# Side-chain changes in an antibody Fv against a ribonuclease P protein

The target is the ribonuclease P protein component from an unclassified member of the Parcubacteria group.

Target sequence: MLPKPHRLNRSKDISHVFQKGRSFFTKILGFKVVKNHLGVSRFGIITSIKVEKRATKRNKIKRRIREIIRLKLPDIKEGYDFLIIALPPIVDKNYQEISETIHQILQKLKLLNK

Starting Fv, numbered sequentially along each chain: VH: EVQLVESGGGLIQPGGSLRLSCAASGLLFEYHDMSWVRQAPGKGLEWVSVINMQGTAEYADSVKGRFTISRDNSKNTLYLQMNSLRAEDTAVYYCARVNLALDSWGQGTLVTVSS VL: DIQMTQSPSSLSASVGDRVTITCQASQDIEILLNWYQQKPGKAPKLLIYDADNLQTGVPSRFSGSGSGTDFTFTISSLQPEDIATYYCQQNYSYPWTFGQGTRLEIK

In silico complex, binder last:
């Protein structure tokens, strides 16, 4: 689980990212990202029945993404709200492939500290 | 592969109305912001409008109040309703996906406004 | 509105030449500057996004740089298939605006 200050879970905040965030999508997942004014970055993970019909499997995808973000937290710039959106091809990907994709997206968005 | 196909262009008299469609495939359409961009013959590119995934829209001043962007996510289709058309609206109209920039474009549909 | 000014408006160069096009924004747009190629009779194609990111599938001879108000687009070694008009575009604020275009011809 992500540390509590890094969770984006209020519907108003999630809606704000959908409305105002910049979008960057790859084949297996996408990001929507907007600056916040909080001094910390917050993350929400989105899956849908179009990705996987079974809730237990959707939750497994969410847990993988949360763990990848948790391990990368020291390297991610603070002050942004993120929505990470799983796309159907993600079901065929292993942990390392998802981790590499997330890293490449953060790199291209210039949201890594290094 | 993302494919965008515009339709609905044609010849129309000034003051008339026309609706453009953009059929999208190869993407989860509902997750993407979408845009219209136009190009008058022999001229440069002009941004027309954008609609986000929740249906909130922005417009260029030259079309505000006359054009309406909309989307039907169940049909993977983007629309541009053009009312009160003027000669200066004559252009090729492109549909494009927003992915940081305009990363996928249709081939365009020609709108000619002439008496 | 943010005005985008490209220089030059047109240029002619030989195969193998290094080509440089500049784009100036009328105000600070951070890095939110994109470059498009449009070949005659075709739709535009994204080449560079956010100033310096190469779009997937675009040859590495294309590059971009800059931030703030001054941006540069470079073709390191011009190829015959690069004949096109090139546009910069800001998407920092609405309305999104394009430069006037740079027509590139090959001698």
């Amino acid at each position: 689980m992500l540390p509590k200050p890094h969770r984006l879970n209020r519907s108003k905040d999630i809606s704000h990212v959908f409305q105002k965030g910049r979008s960057f999508f790859t084949k297996i997942l996408g990001f929507k990202v907007v600056k916040n004014h909080l001094g910390v970055s917050r993350f929400g993970i989105i899956t849908s029945i179009k990705v996987e019909k079974r809730a237990t499997k959707r939750n497994k995808i969410k847990r993988r993404i949360r763990e990848i973000i948790r391990l990368k937290l020291p390297d991610i710039k603070e002050g942004y709200d993120f929505l990470i959106i799983a796309l159907p091809p993600i079901v065929d990907k292993n942990y390392q492939e998802i981790s590499e994709t997330i890293h490449q997206i953060l790199q291209k968005l210039k949201l890594l500290n290094k | 592969e993302v494919q965008l196909v515009e339709s609905g262009g044609g010849l129309i008299q000034p003051g008339g109305s026309l609706r453009l469609s953009c059929a999208a495939s190869g993407l989860l359409f509902e997750y993407h912001d979408m845009s219209w961009v136009r190009q008058a013959p022999g001229k440069g590119l002009e941004w027309v409008s954008v609609i986000n995934m929740q249906g909130t829209a922005e417009y260029a001043d030259s079309v505000k109040g006359r054009f309406t962007i909309s989307r039907d996510n169940s049909k993977n289709t983007l629309y541009l309703q053009m009312n009160s058309l003027r000669a200066e609206d004559t252009a090729v109209y492109y549909c494009a996906r927003v992915n940081l920039a305009l990363d996928s474009w249709g081939q365009g549909t020609l709108v000619t406004v002439s008496s | 509105d943010i005005q985008m000014t490209q220089s030059p408006s047109s240029l002619s160069a030989s195969v193998g030449d290094r080509v440089t096009i500049t784009c100036q924004a009328s105000q600070d747009i951070e890095i939110l500057l994109n470059w498009y190629q449009q070949k005659p009779g075709k739709a535009p194609k994204l080449l560079i996004y956010d100033a310096d990111n190469l779009q997937t599938g675009v040859p590495s001879r294309f590059s971009g740089s800059g931030s703030g108000t001054d941006f540069t687009f470079t073709i390191s070694s011009l190829q015959p298939e690069d004949i096109a008009t090139y546009y910069c575009q800001q998407n920092y604020s609405y309305p999104w605006t394009f430069g006037q275009g740079t027509r590139l011809e090959i001698k």

All structures and changes in binding described here are computational predictions, not experimental observations.

## The light-chain loops and heavy CDR-H1

The first design, light N53Y + N91E, is expected to be a weaker binder than the starting Fv. In CDR-L2, Tyr53 trades a hydrogen bond to the target's Lys108 backbone for one to Gln107, and lies against Lys108 and Lys110. In CDR-L3, Glu91 forms a new salt bridge with target Arg22. Heavy Leu100 meanwhile loses its packing against Arg22 and Ser23, but the contacts do not clearly explain the outcome.

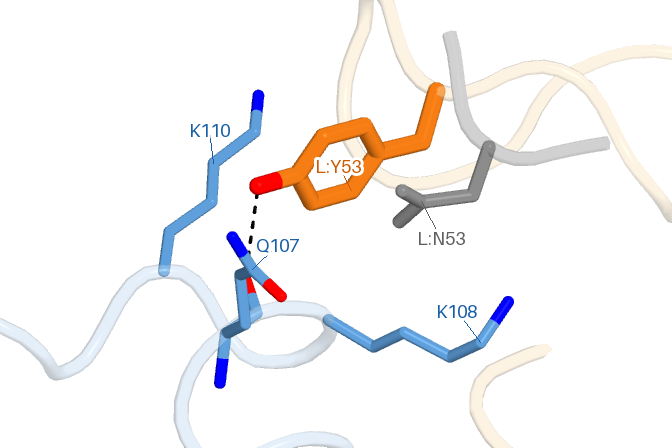
Light N53Y beside target Gln107, Lys108 and Lys110, with the old side chain gray, the new one orange and target residues blue. These views use one predicted model apiece and draw its polar contacts as dashes; the text follows the consensus of the predictions, so the two can differ.

Light I31F + N53S is favored by the calculation and becomes the incumbent. Phe31 in CDR-L1 rests against target Lys110, as isoleucine did, while Ser53 gives up the bond to Lys108 and only grazes Lys110. The aromatic ring may cover the lysine's aliphatic stem better, though neither swap is tested alone. Heavy Leu100 loses the same packing as before, so that loss need not be decisive.

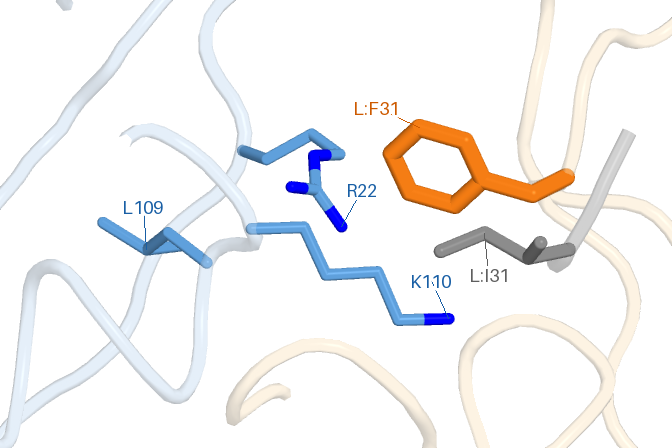
Light I31F with target Arg22, Leu109 and Lys110.

Heavy L28Y + light L32D brings a large predicted loss. Tyr28 in CDR-H1 extends its contact from target Leu87 to Pro88 and Pro89. In CDR-L1, however, Asp32 abandons the leucine's packing against target Arg22 without forming a salt bridge, and neighboring light Glu30 and Phe31 lose hold of target Lys35 and Lys110. Nonpolar contact with the arginine may matter more here than an opposite charge.

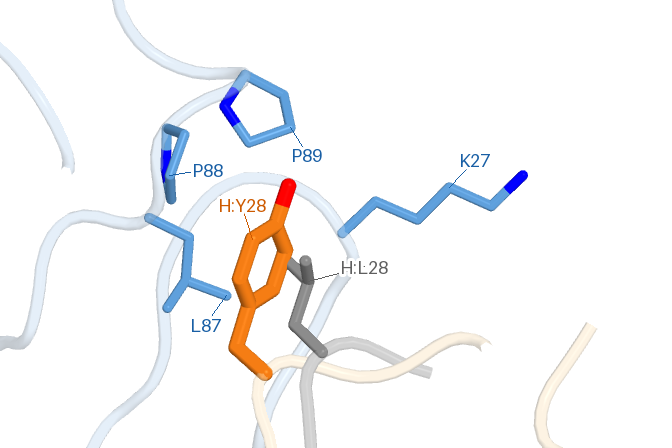
Heavy L28Y with target Lys27, Leu87, Pro88 and Pro89.

## Heavy CDR-H2, CDR-H3 and their neighbors

With heavy Q54R + light L32I, predicted affinity increases, and both swaps are carried forward. Arg54 in CDR-H2 still lies on Phe18 in a target helix, and light Ile32 still meets target Arg22. The unchanged partners leave the gain unexplained, although a cationic side chain can interact favorably with an aromatic ring.

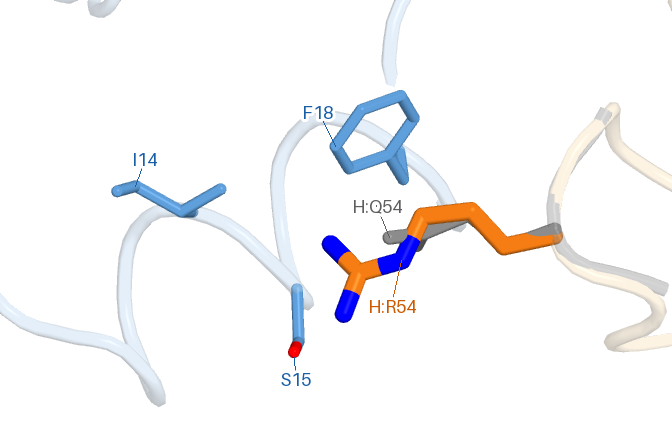
Heavy Q54R with target Ile14, Ser15 and Phe18.

Heavy H32Y + L100I + light Y49I is more likely to bind, by the model, and replaces the incumbent. Heavy Tyr32 in CDR-H1 keeps the histidine's contact with target Phe25. In CDR-H3, Ile100 retains the backbone-to-backbone hydrogen bond with target Ser23 and the packing against Phe24 and Leu109, and now also reaches Lys108. Light Ile49, a framework residue, presses against Lys108 where tyrosine made a hydrogen bond. Together the swaps suggest a better nonpolar fit around this patch.

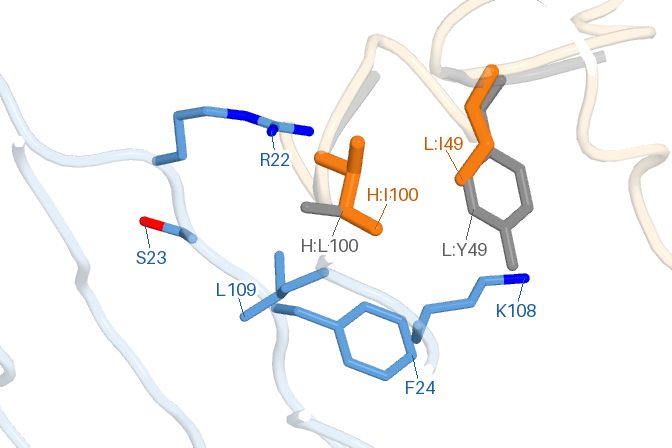
Heavy L100I and light Y49I with target Arg22, Ser23, Phe24, Lys108 and Leu109.

Heavy A57Q + I100N is disfavored by the calculation. Position 57 in CDR-H2 makes no lasting contact before or after. Asn100 preserves the backbone bond to target Ser23 but loses Phe24, Lys108 and Leu109, and light Ile49 also leaves Lys108. A polar amide is probably a poor substitute in this hydrophobic site.

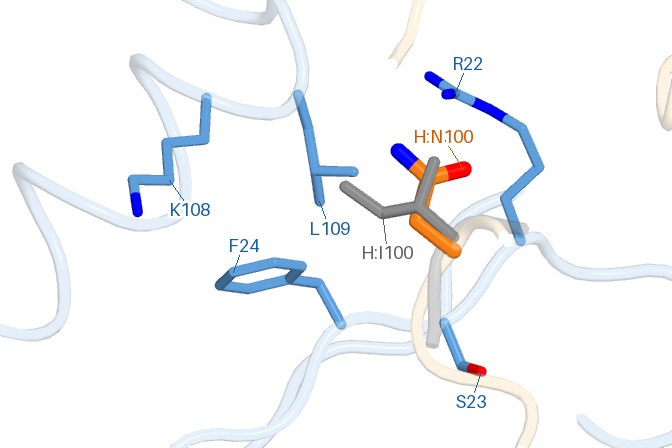
Heavy I100N with target Arg22, Ser23, Phe24, Lys108 and Leu109.

Heavy L28W + R54K leaves predicted affinity essentially unchanged, and the incumbent stays. Trp28 spreads from target Leu87 onto Pro88 and Pro89, while Lys54 keeps a positive charge at Phe18. Unless the effects cancel, the wider contact adds little and lysine can stand in for arginine.

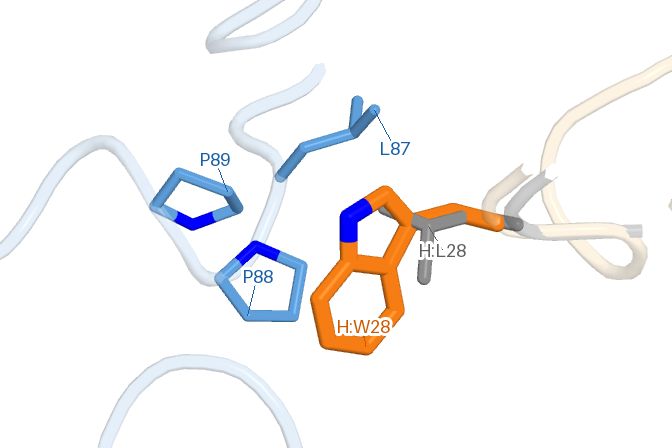
Heavy L28W with target Leu87, Pro88 and Pro89.

Heavy Y32L + T56V + I100G is expected to be a much weaker binder. Leu32 still touches target Phe25, and Val56 in CDR-H2 still touches Gln19. Gly100 keeps the Ser23 bond and adds a backbone bond to target Arg22, but has no side chain to offer Phe24, Lys108 or Leu109. Heavy Tyr31, heavy Met53 and light Ile49 also lose packing. The emptied site plausibly contributes, as may the missing ring at heavy 32.

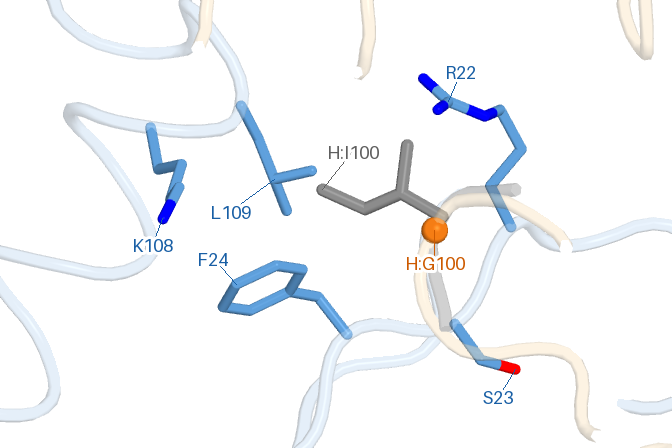
Heavy I100G with target Arg22, Ser23, Phe24, Lys108 and Leu109.

Predicted affinity decreases with heavy I100D + light E30Q. Asp100 gains a salt bridge to target Arg22 but gives up the isoleucine's packing, while Gln30 in CDR-L1 forfeits the salt bridge to target Lys35. Asparagine, glycine and aspartate at heavy 100 all keep the Ser23 bond, which suggests that backbone pairing cannot replace a hydrophobic side chain.

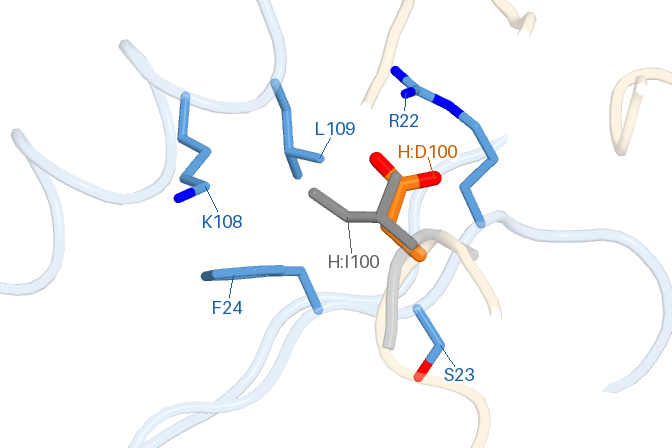
Heavy I100D with target Arg22, Ser23, Phe24, Lys108 and Leu109.

## Around target Arg22 and Phe18

Heavy L28V + light I32K + Y94S is less likely to bind, by the model. The shorter heavy Val28 leaves target Leu87 and only brushes Pro88. Light Lys32 still lies against target Arg22 but brings a like charge close to it, which is probably unfavorable. Ser94 in CDR-L3 loses the tyrosine's marginal contact with target Gln19 and Lys20.

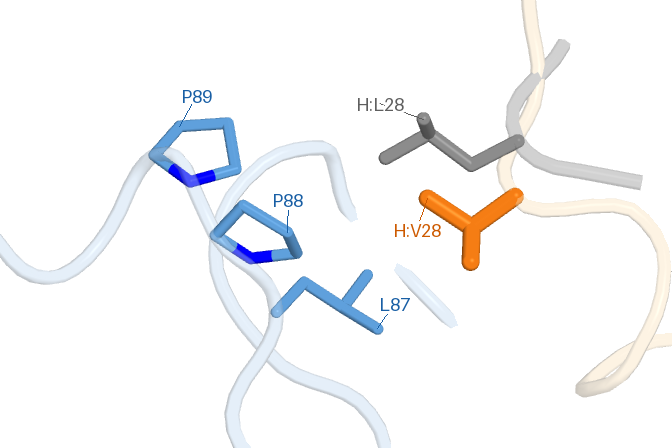
Heavy L28V with target Leu87, Pro88 and Pro89.

The calculation rates heavy M53L + light D50Q about level with the incumbent, which is retained. Leu53 in CDR-H2 holds target Phe18 and Lys32 but no longer reaches Ile85. In CDR-L2, Gln50 converts the salt bridge with target Arg22 into a hydrogen bond and adds another to the Lys108 backbone. These neutral bonds may make up for the lost charge.

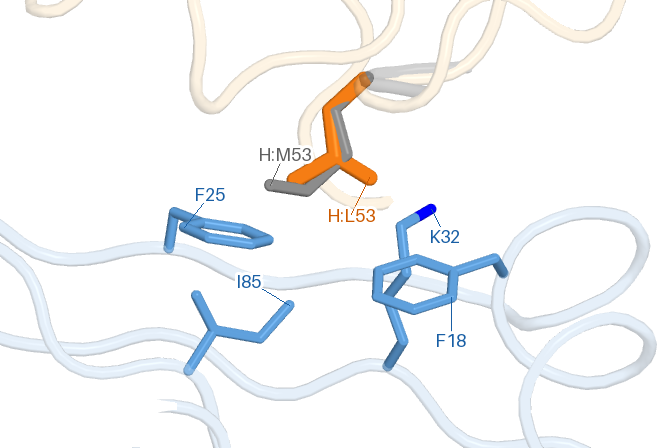
Heavy M53L with target Phe18, Phe25, Lys32 and Ile85.

Heavy E30W + R54Y + light I32Q is strongly disfavored by the calculation. Trp30 in CDR-H1 still touches target Lys50 but cannot form the glutamate's salt bridge. Heavy Tyr54 remains on target Phe18 without a charge, and neighboring Met53 loses target Lys32 and Ile85. Light Gln32 puts a polar group against target Arg22. Any of these changes could contribute.

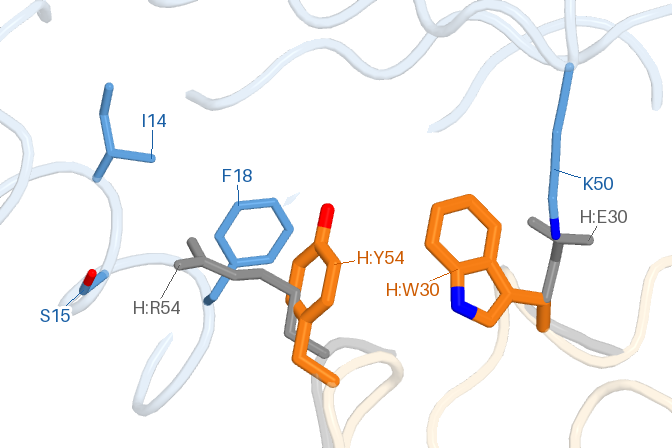
Heavy R54Y and E30W with target Ile14, Ser15, Phe18 and Lys50.

## Light CDR-L2 and the heavy-chain loops

A large predicted loss follows heavy N99I + light D52Q. In CDR-H3, Ile99 keeps contact with target Phe24 but cannot make the asparagine's hydrogen bond to the Phe25 backbone. In CDR-L2, Gln52 reduces a salt bridge with target Lys110 to a glancing touch. No new contact compensates, and the cost cannot be divided between the swaps.

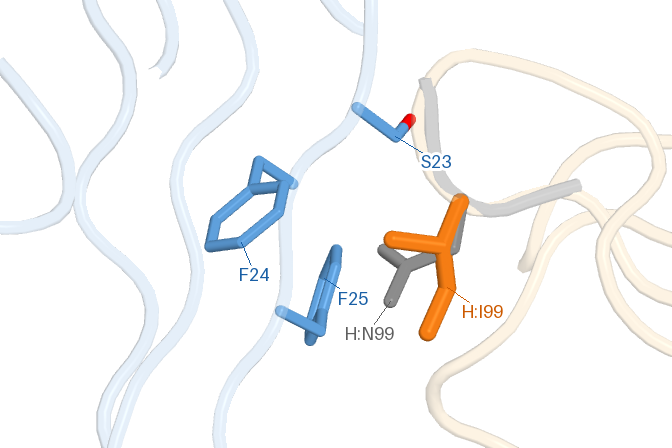
Heavy N99I with target Ser23, Phe24 and Phe25.

Light D50S + S53T produces no appreciable predicted change and is not carried forward. Ser50 drops the salt bridge to target Arg22 and the backbone bond to Lys110, against which it now simply rests. Thr53 only skims target Lys108 and Lys110. As with glutamine at light 50, light Phe31 picks up contact with Arg22, perhaps offsetting the lost bridge.

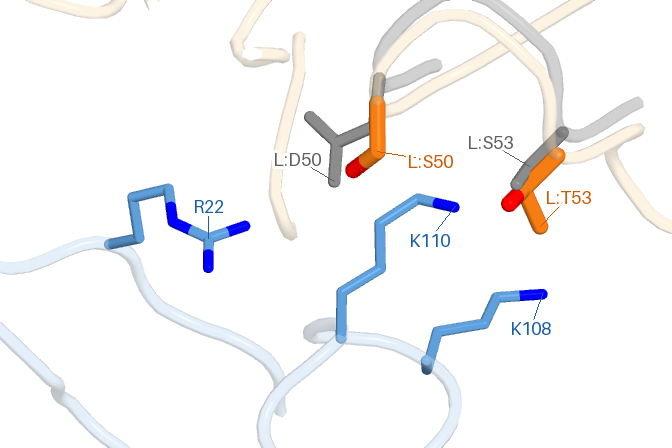
Light D50S and S53T with target Arg22, Lys108 and Lys110.

Heavy R54Y + light S53M is expected to be a weaker binder. Heavy Tyr54 again stays on target Phe18 while heavy Met53 loses Ile85. Light Met53 settles against target Lys108 and Lys110, as tyrosine did earlier, again without a predicted gain. Either the lost charge at heavy 54 or the added bulk at light 53 could be responsible.

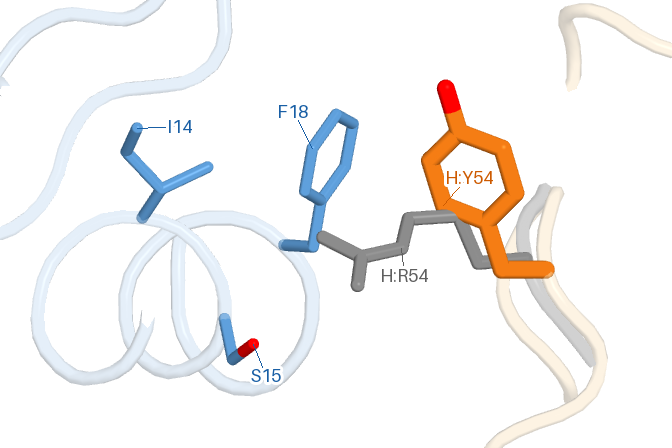
Heavy R54Y with target Ile14, Ser15 and Phe18.

## What the target asks of a binder

The best design carries heavy H32Y + Q54R + L100I and light I31F + L32I + Y49I + N53S. It is expected to be a much stronger binder than the starting Fv, and its interface is modelled with confidence.

Its sequence is: VH: EVQLVESGGGLIQPGGSLRLSCAASGLLFEYYDMSWVRQAPGKGLEWVSVINMRGTAEYADSVKGRFTISRDNSKNTLYLQMNSLRAEDTAVYYCARVNIALDSWGQGTLVTVSS VL: DIQMTQSPSSLSASVGDRVTITCQASQDIEFILNWYQQKPGKAPKLLIIDADSLQTGVPSRFSGSGSGTDFTFTISSLQPEDIATYYCQQNYSYPWTFGQGTRLEIK

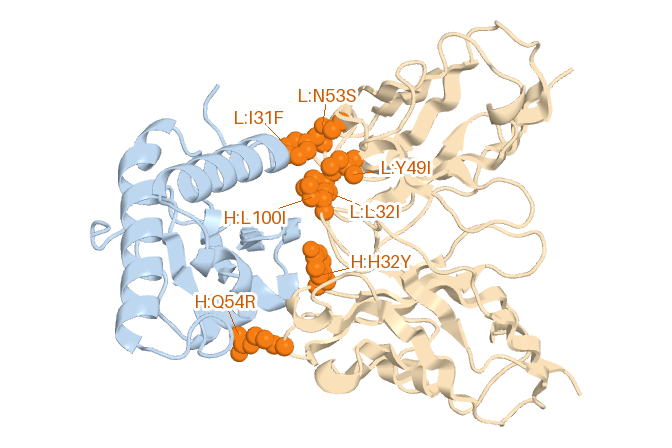
The final complex, with the target pale blue, the binder pale orange and side chains that differ from the start as orange spheres.

Because the swaps were made in groups, preferences at single positions remain inferences. The predictions favor a hydrophobic center on the target's Arg22–Phe25 strand. Heavy 100 pairs with the Ser23 backbone and suits isoleucine, which reaches Phe24, Lys108 and Leu109. Heavy Asn99 bonds to the Phe25 backbone, while heavy Tyr31 and Tyr32 cover its ring. Nonpolar side chains also suit the target's basic residues: light Ile32 on Arg22, light Ile49 on Lys108 and light Phe31 on Lys110.

Around this center, the calculation favors arginine or lysine at heavy 54 beside target Phe18, and a small serine or threonine at light 53. The best design keeps heavy Glu30 and Asp33 paired with target Lys50 and Lys32, and light Glu30 and Asp52 with target Lys35 and Lys110, although heavy Asp33 is never varied. The charge at light 50 appears dispensable, and heavy 53 tolerates leucine.

The predictions argue against glycine or polar residues at heavy 100, charged or polar residues at light 32, tyrosine at heavy 54 and bulk at light 53. They also caution against losing heavy Asn99 or the acids at heavy 30, light 30 and light 52, and show no benefit from enlarging heavy 28.